The site on this target, a PqqD family protein from Methylococcus, poses a problem of mixed chemistry. Aliphatic and aromatic side chains on its strands lie among acidic residues and backbone groups, so a binder must cover nonpolar surface without leaving polar groups buried and unpaired. Every structure and effect described here is predicted, and none rests on measurement.

Target sequence: MTEETGLSNYRTIAIPEPVVFEKVGEETVLLNLDTGFYFGLNPVGSRMWELLVATKNPASVLASMREEYDVDDDVLERDLANLIRDLAEKKLIELE

Starting minibinder, 86 residues: QKIPKKDKFTLEDLGKEMLRYAAELGEEERERLLYYLLQGSPELREAVREIYRRAKEIVKRGGSLTYEEAESLMEDFREAVERALQ

Structure prediction before any mutation:
Amino acid sequence: MTEETGLSNYRTIAIPEPVVFEKVGEETVLLNLDTGFYFGLNPVGSRMWELLVATKNPASVLASMREEYDVDDDVLERDLANLIRDLAEKKLIELE
Amino acid sequence: QKIPKKDKFTLEDLGKEMLRYAAELGEEERERLLYYLLQGSPELREAVREIYRRAKEIVKRGGSLTYEEAESLMEDFREAVERALQ
Repeated sequence: MTEETGLSNYRTIAIPEPVVFEKVGEETVLLNLDTGFYFGLNPVGSRMWELLVATKNPASVLASMREEYDVDDDVLERDLANLIRDLAEKKLIELE
Repeated sequence: QKIPKKDKFTLEDLGKEMLRYAAELGEEERERLLYYLLQGSPELREAVREIYRRAKEIVKRGGSLTYEEAESLMEDFREAVERALQ
């Protein structure tokens, strides 16, 4: 049911040096100073980001989110995968 | 509206001040900024890239930004955001 997401424990993320971020209330704002990409995260995305920073491991993030949120596992996994894709496209994270 | 006074600013300090400016906008203006960035603004992105290039050159020569240099760069950033929001 969830095998299609591509979130596996062999992917790790890194935060590029020019990326800055700040939590504002329940939300997070990110900016890559080299590319100029600016990205805002709602409260759920902000928590995902917090866990990504702490663990660098999407599988660990998903496990923690499942413990904290009463949301369908498939929805949560898809949302995390979409977030990671969006962040990578904007050079706010690097995969591997 | 001015950044907090201190003697030296790093590149990270400058970036954090940019984010604080955006975070301190009124709720409506912050929502527009976030929405506009999701749709893309080549002008805002180029302004940020140019500001960062200038900051990097200063830091390469002097190790950090002075308050006056950081504030001048922040003024350029605020102007770019205002243009992007209009």

In the starting model, binder helix 1 lies across the target's strands, with L19 touching target V20, F21, E22, V29, L31 and Y38. Binder helix 2 follows the target from L31 to F37, and a loop and strand between the helices meet target Y38 and F39. Each mutant is made from and compared with the template, the best design so far. All substitutions are in the binder.

## Mutant 1: A22V, Y52P

A22 in helix 1 rests on target Y38, and Y52 in helix 2 covers target P18, L33 and D34. With A22V and Y52P in the binder, predicted affinity falls. No reliable complex emerges. Proline may distort the helix while removing an aromatic surface, and β-branched valine is also a poor helix former, so either could be responsible.

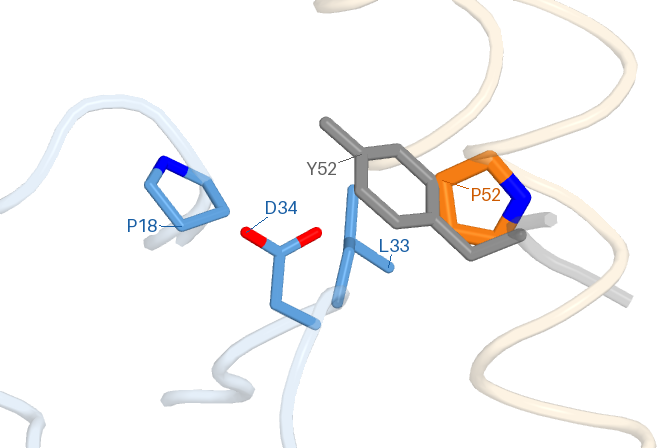
Y52P beside target P18, L33 and D34, with the old side chain gray, the new one orange and target residues blue. In every panel, a dashed line is a polar contact in that particular model; a bond that most other predictions lack is treated as absent in the text.

## Mutant 2: L33K, G40Y, L44F

Binder L33 in the loop, G40 in the strand and L44 in helix 2 make no lasting target contact. With L33K, G40Y and L44F, modelled binding improves over the template. Of the new side chains, only F44 reaches the target, grazing G36. Binder M18 now meets target L33, and Y35 replaces L34 against target Y38, suggesting an indirect gain through repacking. This mutant becomes the template.

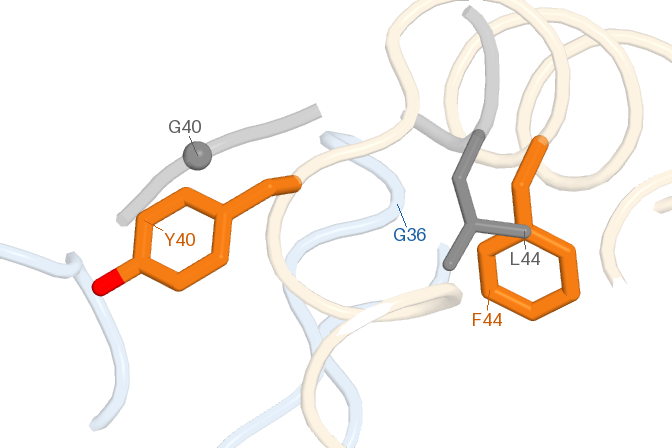
L44F and G40Y near target G36.

## Mutant 3: Y36L, L38G, K60E

Binder L38 in the strand lies against target Y38, while Y36 in the loop and K60 in helix 2 have no steady partner. The Y36L, L38G, K60E mutant is predicted to bind worse. Binder G38 only brushes target G36, F37 and Y38, and binder Y35 leaves target Y38. Glycine may both uncover that ring and loosen the strand.

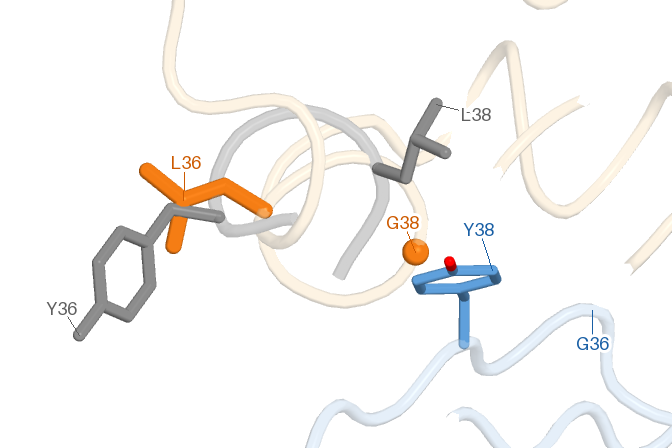
L38G and Y36L near target G36 and Y38, with the old binder laid onto the new pose.

## Mutant 4: R20Y, Q39L, R45Y

R20 in helix 1 forms a salt bridge with target E22, Q39 in the strand grazes target Y38, and R45 in helix 2 lies on target G36 and F37. When R20Y, Q39L and R45Y are applied, binding is expected to weaken sharply. The model finds no dependable placement. Tyrosine cannot replace the charge pair and may be too rigid at position 45, though these effects are not separated.

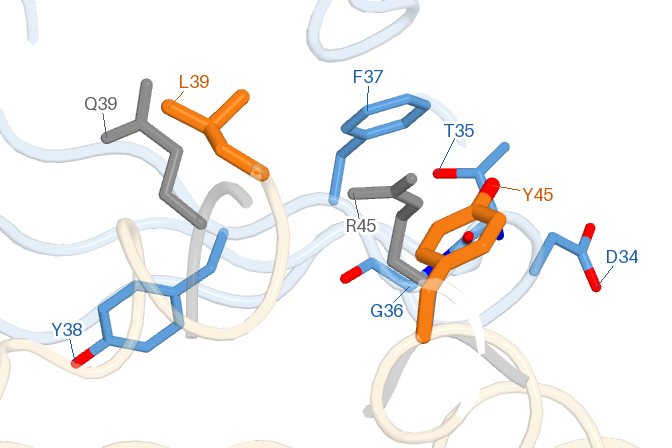
R45Y and Q39L near target G36, F37 and Y38, with the mutant laid onto the earlier pose.

## Mutant 5: K16R, Y35A, Y52F

K16 in helix 1 hydrogen-bonds to the backbone of target F21, Y35 touches target V29 and Y38, and Y52 covers target P18, L33 and D34. With K16R, Y35A and Y52F, the predicted grip is looser. R16 pairs with target E22 instead, A35 keeps only target Y38, and F52 loses target P18. These losses may outweigh new contacts elsewhere, such as binder A23 on target V29.

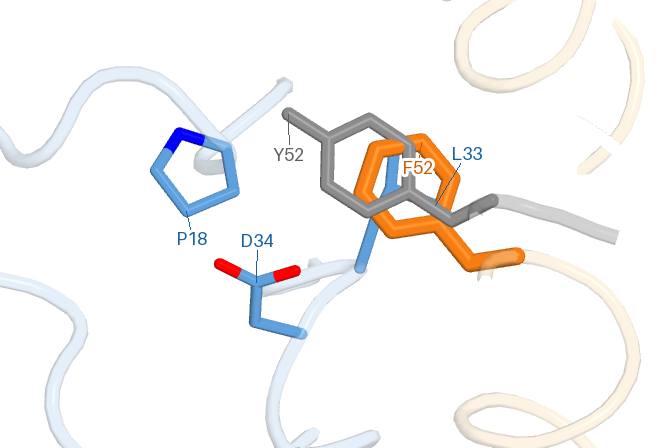
Y52F beside target P18, L33 and D34.

## Mutant 6: G15M, V48L, R49M

G15 in helix 1 skims target V20 and L33. In helix 2, V48 sits against target L31, L33 and G36, while R49 lies along target D34 and T35, hydrogen-bonding to the latter's backbone. With G15M, V48L and R49M, binding is expected to decrease greatly. No convincing complex forms. Larger residues at 15 and 48 may crowd target L33, and methionine cannot donate arginine's hydrogen bond.

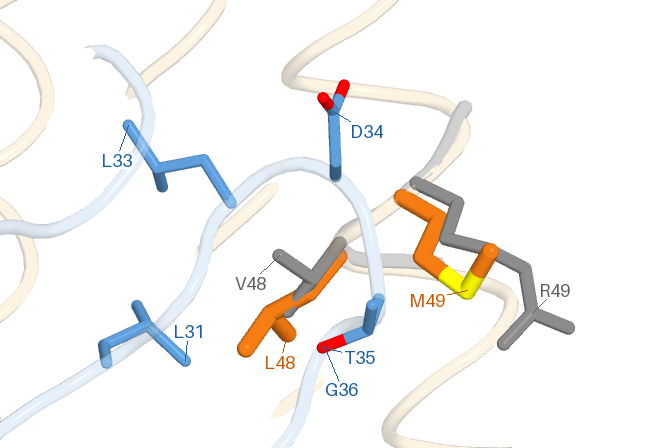
R49M and V48L near target L31, L33, D34 and T35, with the mutant laid onto the earlier pose.

## Mutant 7: L38W, R45Y, K56T

Binder L38 touches target Y38, R45 lies on target G36 and F37, and K56 in helix 2 forms a salt bridge with target D34. Introducing L38W, R45Y and K56T lowers predicted affinity steeply. The binder's position becomes uncertain. R45Y is shared with mutant 4, which makes it suspect, but tryptophan's bulk and the removed charge are equally plausible causes.

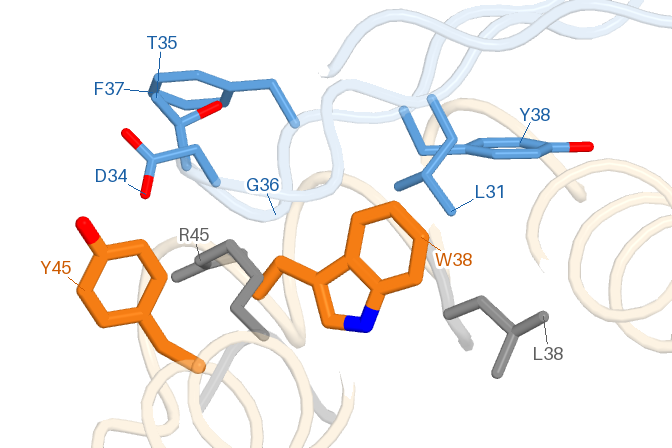
R45Y and L38W near target G36, F37 and Y38.

## Mutant 8: A22L, L34S

A22 rests on target Y38, and L34 in the loop has no stable target contact. A22L with L34S improves modelled binding over the template. L22 stays on target Y38 and binder F44 gains target L31, while binder L38 eases away from target Y38. S34 makes no steady contact. Leucine suits a helix better than the valine of mutant 1 and probably fills this nonpolar patch more fully than alanine, although serine may contribute too. Both substitutions enter the template.

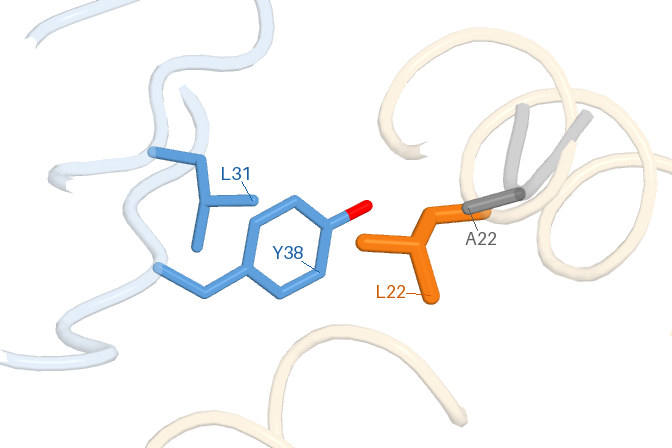
A22L beside target L31 and Y38.

## Mutant 9: Y35S, L38Y

Binder Y35 lies on target Y38, which binder L38 now only grazes. The Y35S, L38Y mutant is predicted to bind less well than the template. S35 lightly touches target F39, G40, L41 and D86. Binder Y38 meets target Y38 and F39, pairing backbones with the former, and binder Y36 pairs with the backbone of target G40. Binder F44, however, leaves target L31. The new hydrogen bonds may not repay the disturbed packing.

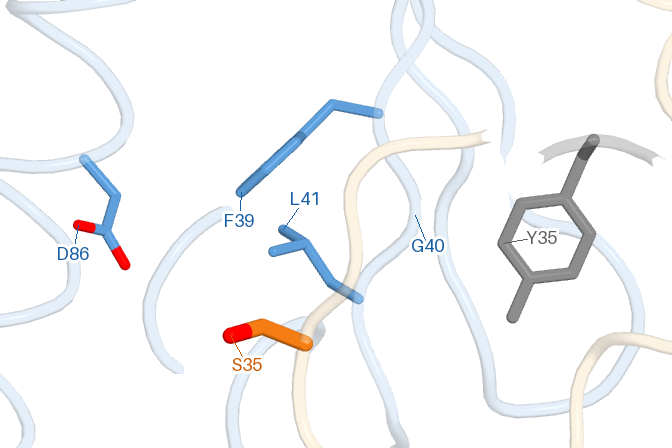
Y35S near target F39, G40, L41 and D86, with the old binder laid onto the new pose.

## Mutant 10: E12A, G15N, Q39E

In helix 1, E12 grazes target V20 and G15 skims target V20 and L33, while Q39 rests on target Y38. When E12A, G15N and Q39E are applied, binding is predicted to weaken greatly. A12 loses contact, E39 draws back, and N15 presses on target V20 and L33. Binder L19 loses target V29 and Y38, and R20 loses its salt bridge. A side chain at 15 may wedge helix 1 away, which would also fit mutant 6.

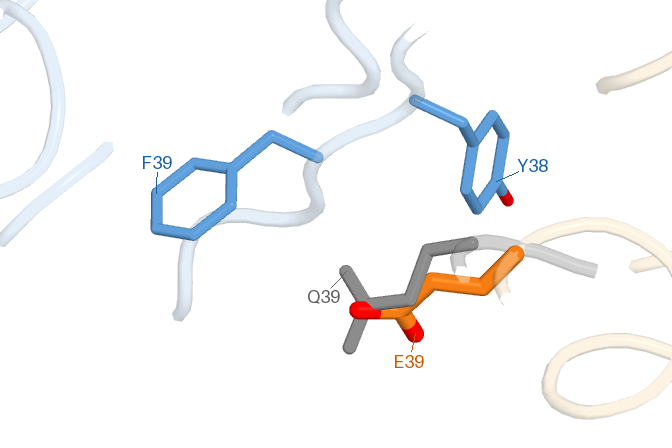
Q39E near target Y38 and F39.

## Mutant 11: L25I, L38Y

L25 in helix 1 has no steady target partner, and binder L38 grazes target Y38. With L25I and L38Y, the modelled grip is much looser. I25 stays clear of the target, and binder Y38 only skims target Y38, F39 and G40. Binder Y35 moves from target Y38 to D79, and F44 loses target L31. The loop appears to rearrange without seating the new ring.

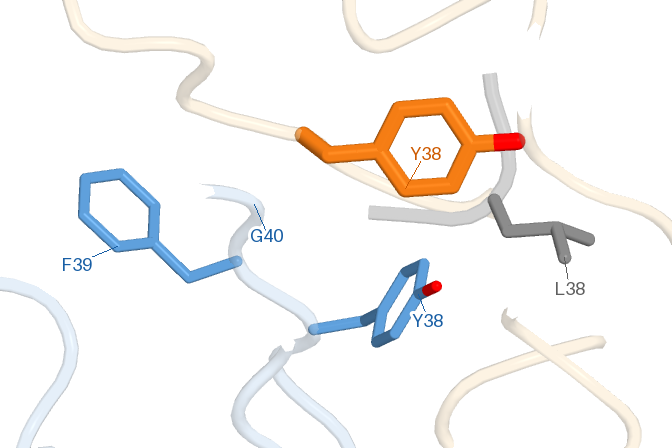
L38Y near target Y38, F39 and G40, with the old binder laid onto the new pose.

## Mutant 12: L38W, F44M, Y52K

Binder L38 grazes target Y38, F44 contacts target L31 and Y38, and Y52 covers target P18, L33 and D34. With L38W, F44M and Y52K, binding is expected to decrease sharply. The binder shifts, W38 meets target F39, and M44 loses contact. K52 keeps target L33 and forms a salt bridge with target D34, while binder K16 loses its bridge to target E22. The new charge pair seems a poor exchange for aromatic packing.

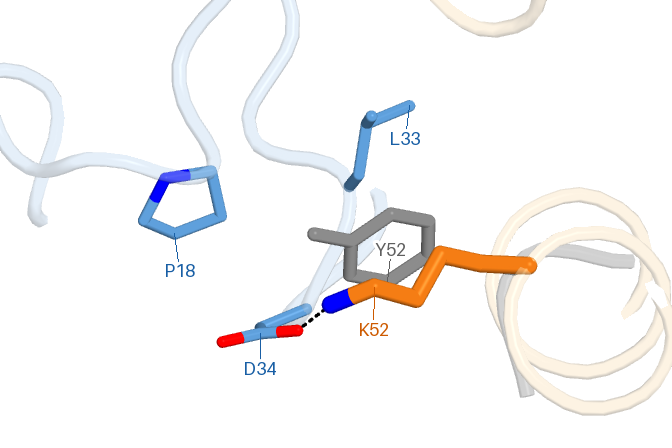
Y52K beside target P18, L33 and D34.

## Mutant 13: A23M, L38Y

A23 in helix 1 touches target V24, and binder L38 grazes target Y38. With A23M and L38Y in the binder, predicted affinity drops steeply. M23 spans target V24 and V29, binder Y38 rests on target Y38, and binder F44 again loses target L31. These modest contact changes do not explain so large a decline.

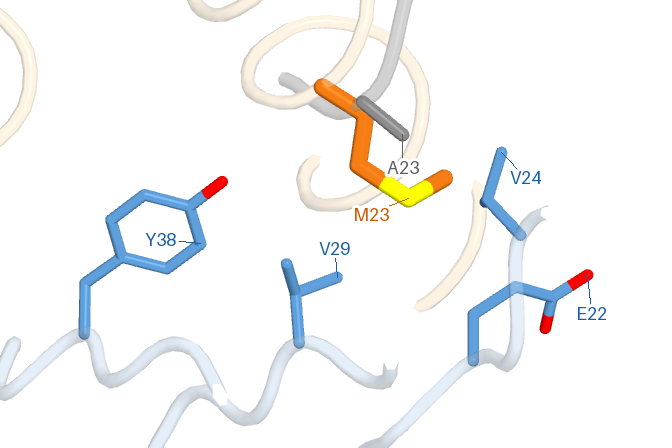
A23M near target V24, V29 and Y38.

## Mutant 14: M18F, F44Y, R49S

M18 in helix 1 touches target L33, F44 contacts target L31 and Y38, and R49 lies along target D34 and T35. With M18F, F44Y and R49S, modelled binding holds about steady. F18 adds target L31 and Y44 hydrogen-bonds to the backbone of target G36, but S49 only grazes the target and binder V48 loses target L31. Gains and losses plausibly cancel, and the template is kept.

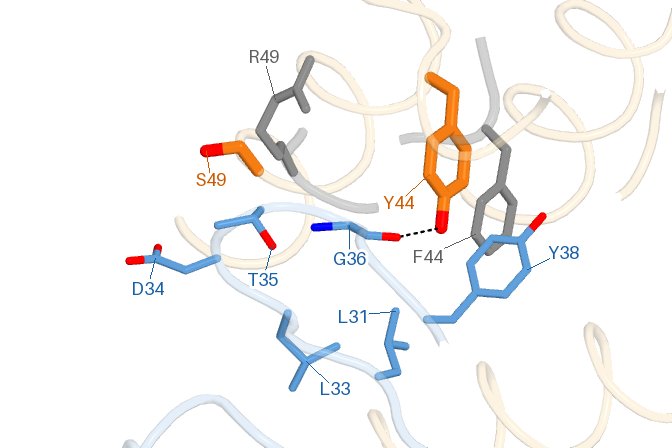
F44Y and R49S near target L31, D34, T35, G36 and Y38.

## Mutant 15: E24K, E28D, Y35S

E24 in helix 1 and E28 in the loop lack steady target contacts, while Y35 lies on target Y38. The E24K, E28D, Y35S mutant is expected to bind about as well as the template. K24 and D28 stay clear, and S35 just reaches target Y38. The ring at 35 thus seems dispensable here, pointing toward L38Y as the liability in mutant 9. The template is unchanged.

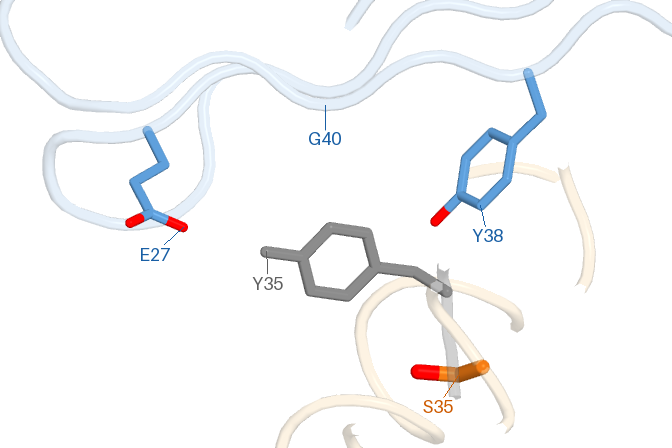
Y35S near target E27, Y38 and G40.

## Mutant 16: A23M, L38Y, A47P

A23 touches target V24, binder L38 grazes target Y38, and A47 in helix 2 has no lasting target contact. When A23M, L38Y and A47P are applied, binding is predicted to strengthen. M23 spans target V24 and V29 and makes a backbone hydrogen bond with target Y38. Binder Y38 pairs with the backbone of target G40 and touches target N42. These gains come despite F44 losing target L31 and binder K33 approaching the like charge of target K90.

Only A47P separates this mutant from mutant 13, so it accounts for the reversal in this background. P47 makes no steady target contact, and may instead reshape helix 2 so that the preceding strand can pair differently. All three substitutions are carried forward.

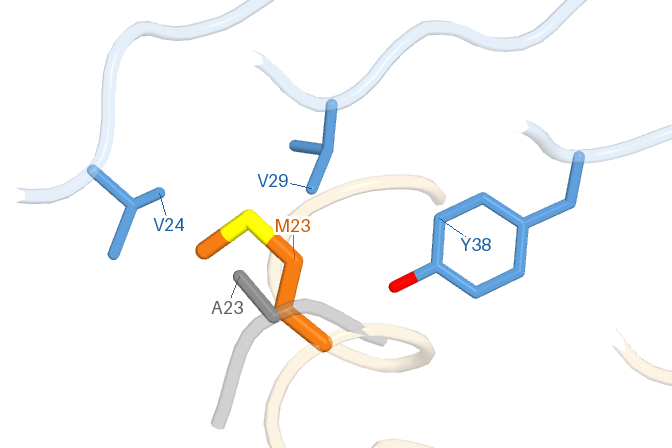
A23M near target V24, V29 and Y38.

## The resulting design

Mutant 16 is the best design overall, with a confidently modelled interface and predicted binding far better than at the start. It carries A22L, A23M, L33K, L34S, L38Y, G40Y, L44F and A47P.

Final sequence: QKIPKKDKFTLEDLGKEMLRYLMELGEEERERKSYYLYQYSPEFREPVREIYRRAKEIVKRGGSLTYEEAESLMEDFREAVERALQ

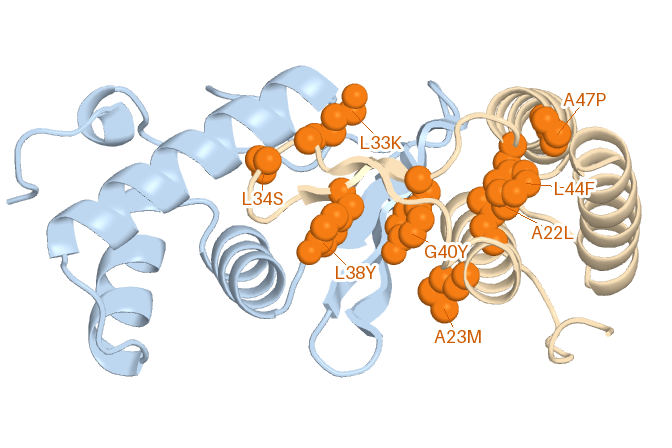
The final complex, with the target pale blue, the binder pale orange and side chains that differ from the start as orange spheres.

## What the target wants

The predictions favor nonpolar helix 1 side chains, L19, L22 and M23, over target V20, V24, V29, L31 and Y38. On helix 2 they favor compact V48 against target L31 and L33, aromatic Y52 over target P18 and L33, and R45 along target G36 and F37. Basic R20 and K56 complement target E22 and D34, while R49 bonds to the neighboring target backbone.

Between the helices, the favored arrangement pairs the backbones of binder Y36, Y38 and Y40 with target N42, G40 and Y38, respectively. Binder L37 covers target F39 and L41, and binder S34 and Y36 hydrogen-bond to target D86 and D79. Tyrosine at binder position 38 is favored only alongside A23M and A47P, so that set is best kept together.

The predictions argue against enlarging G15, placing glycine or tryptophan at 38, placing tyrosine at 45, and replacing Y52. These cautions remain provisional because each substitution was accompanied by others.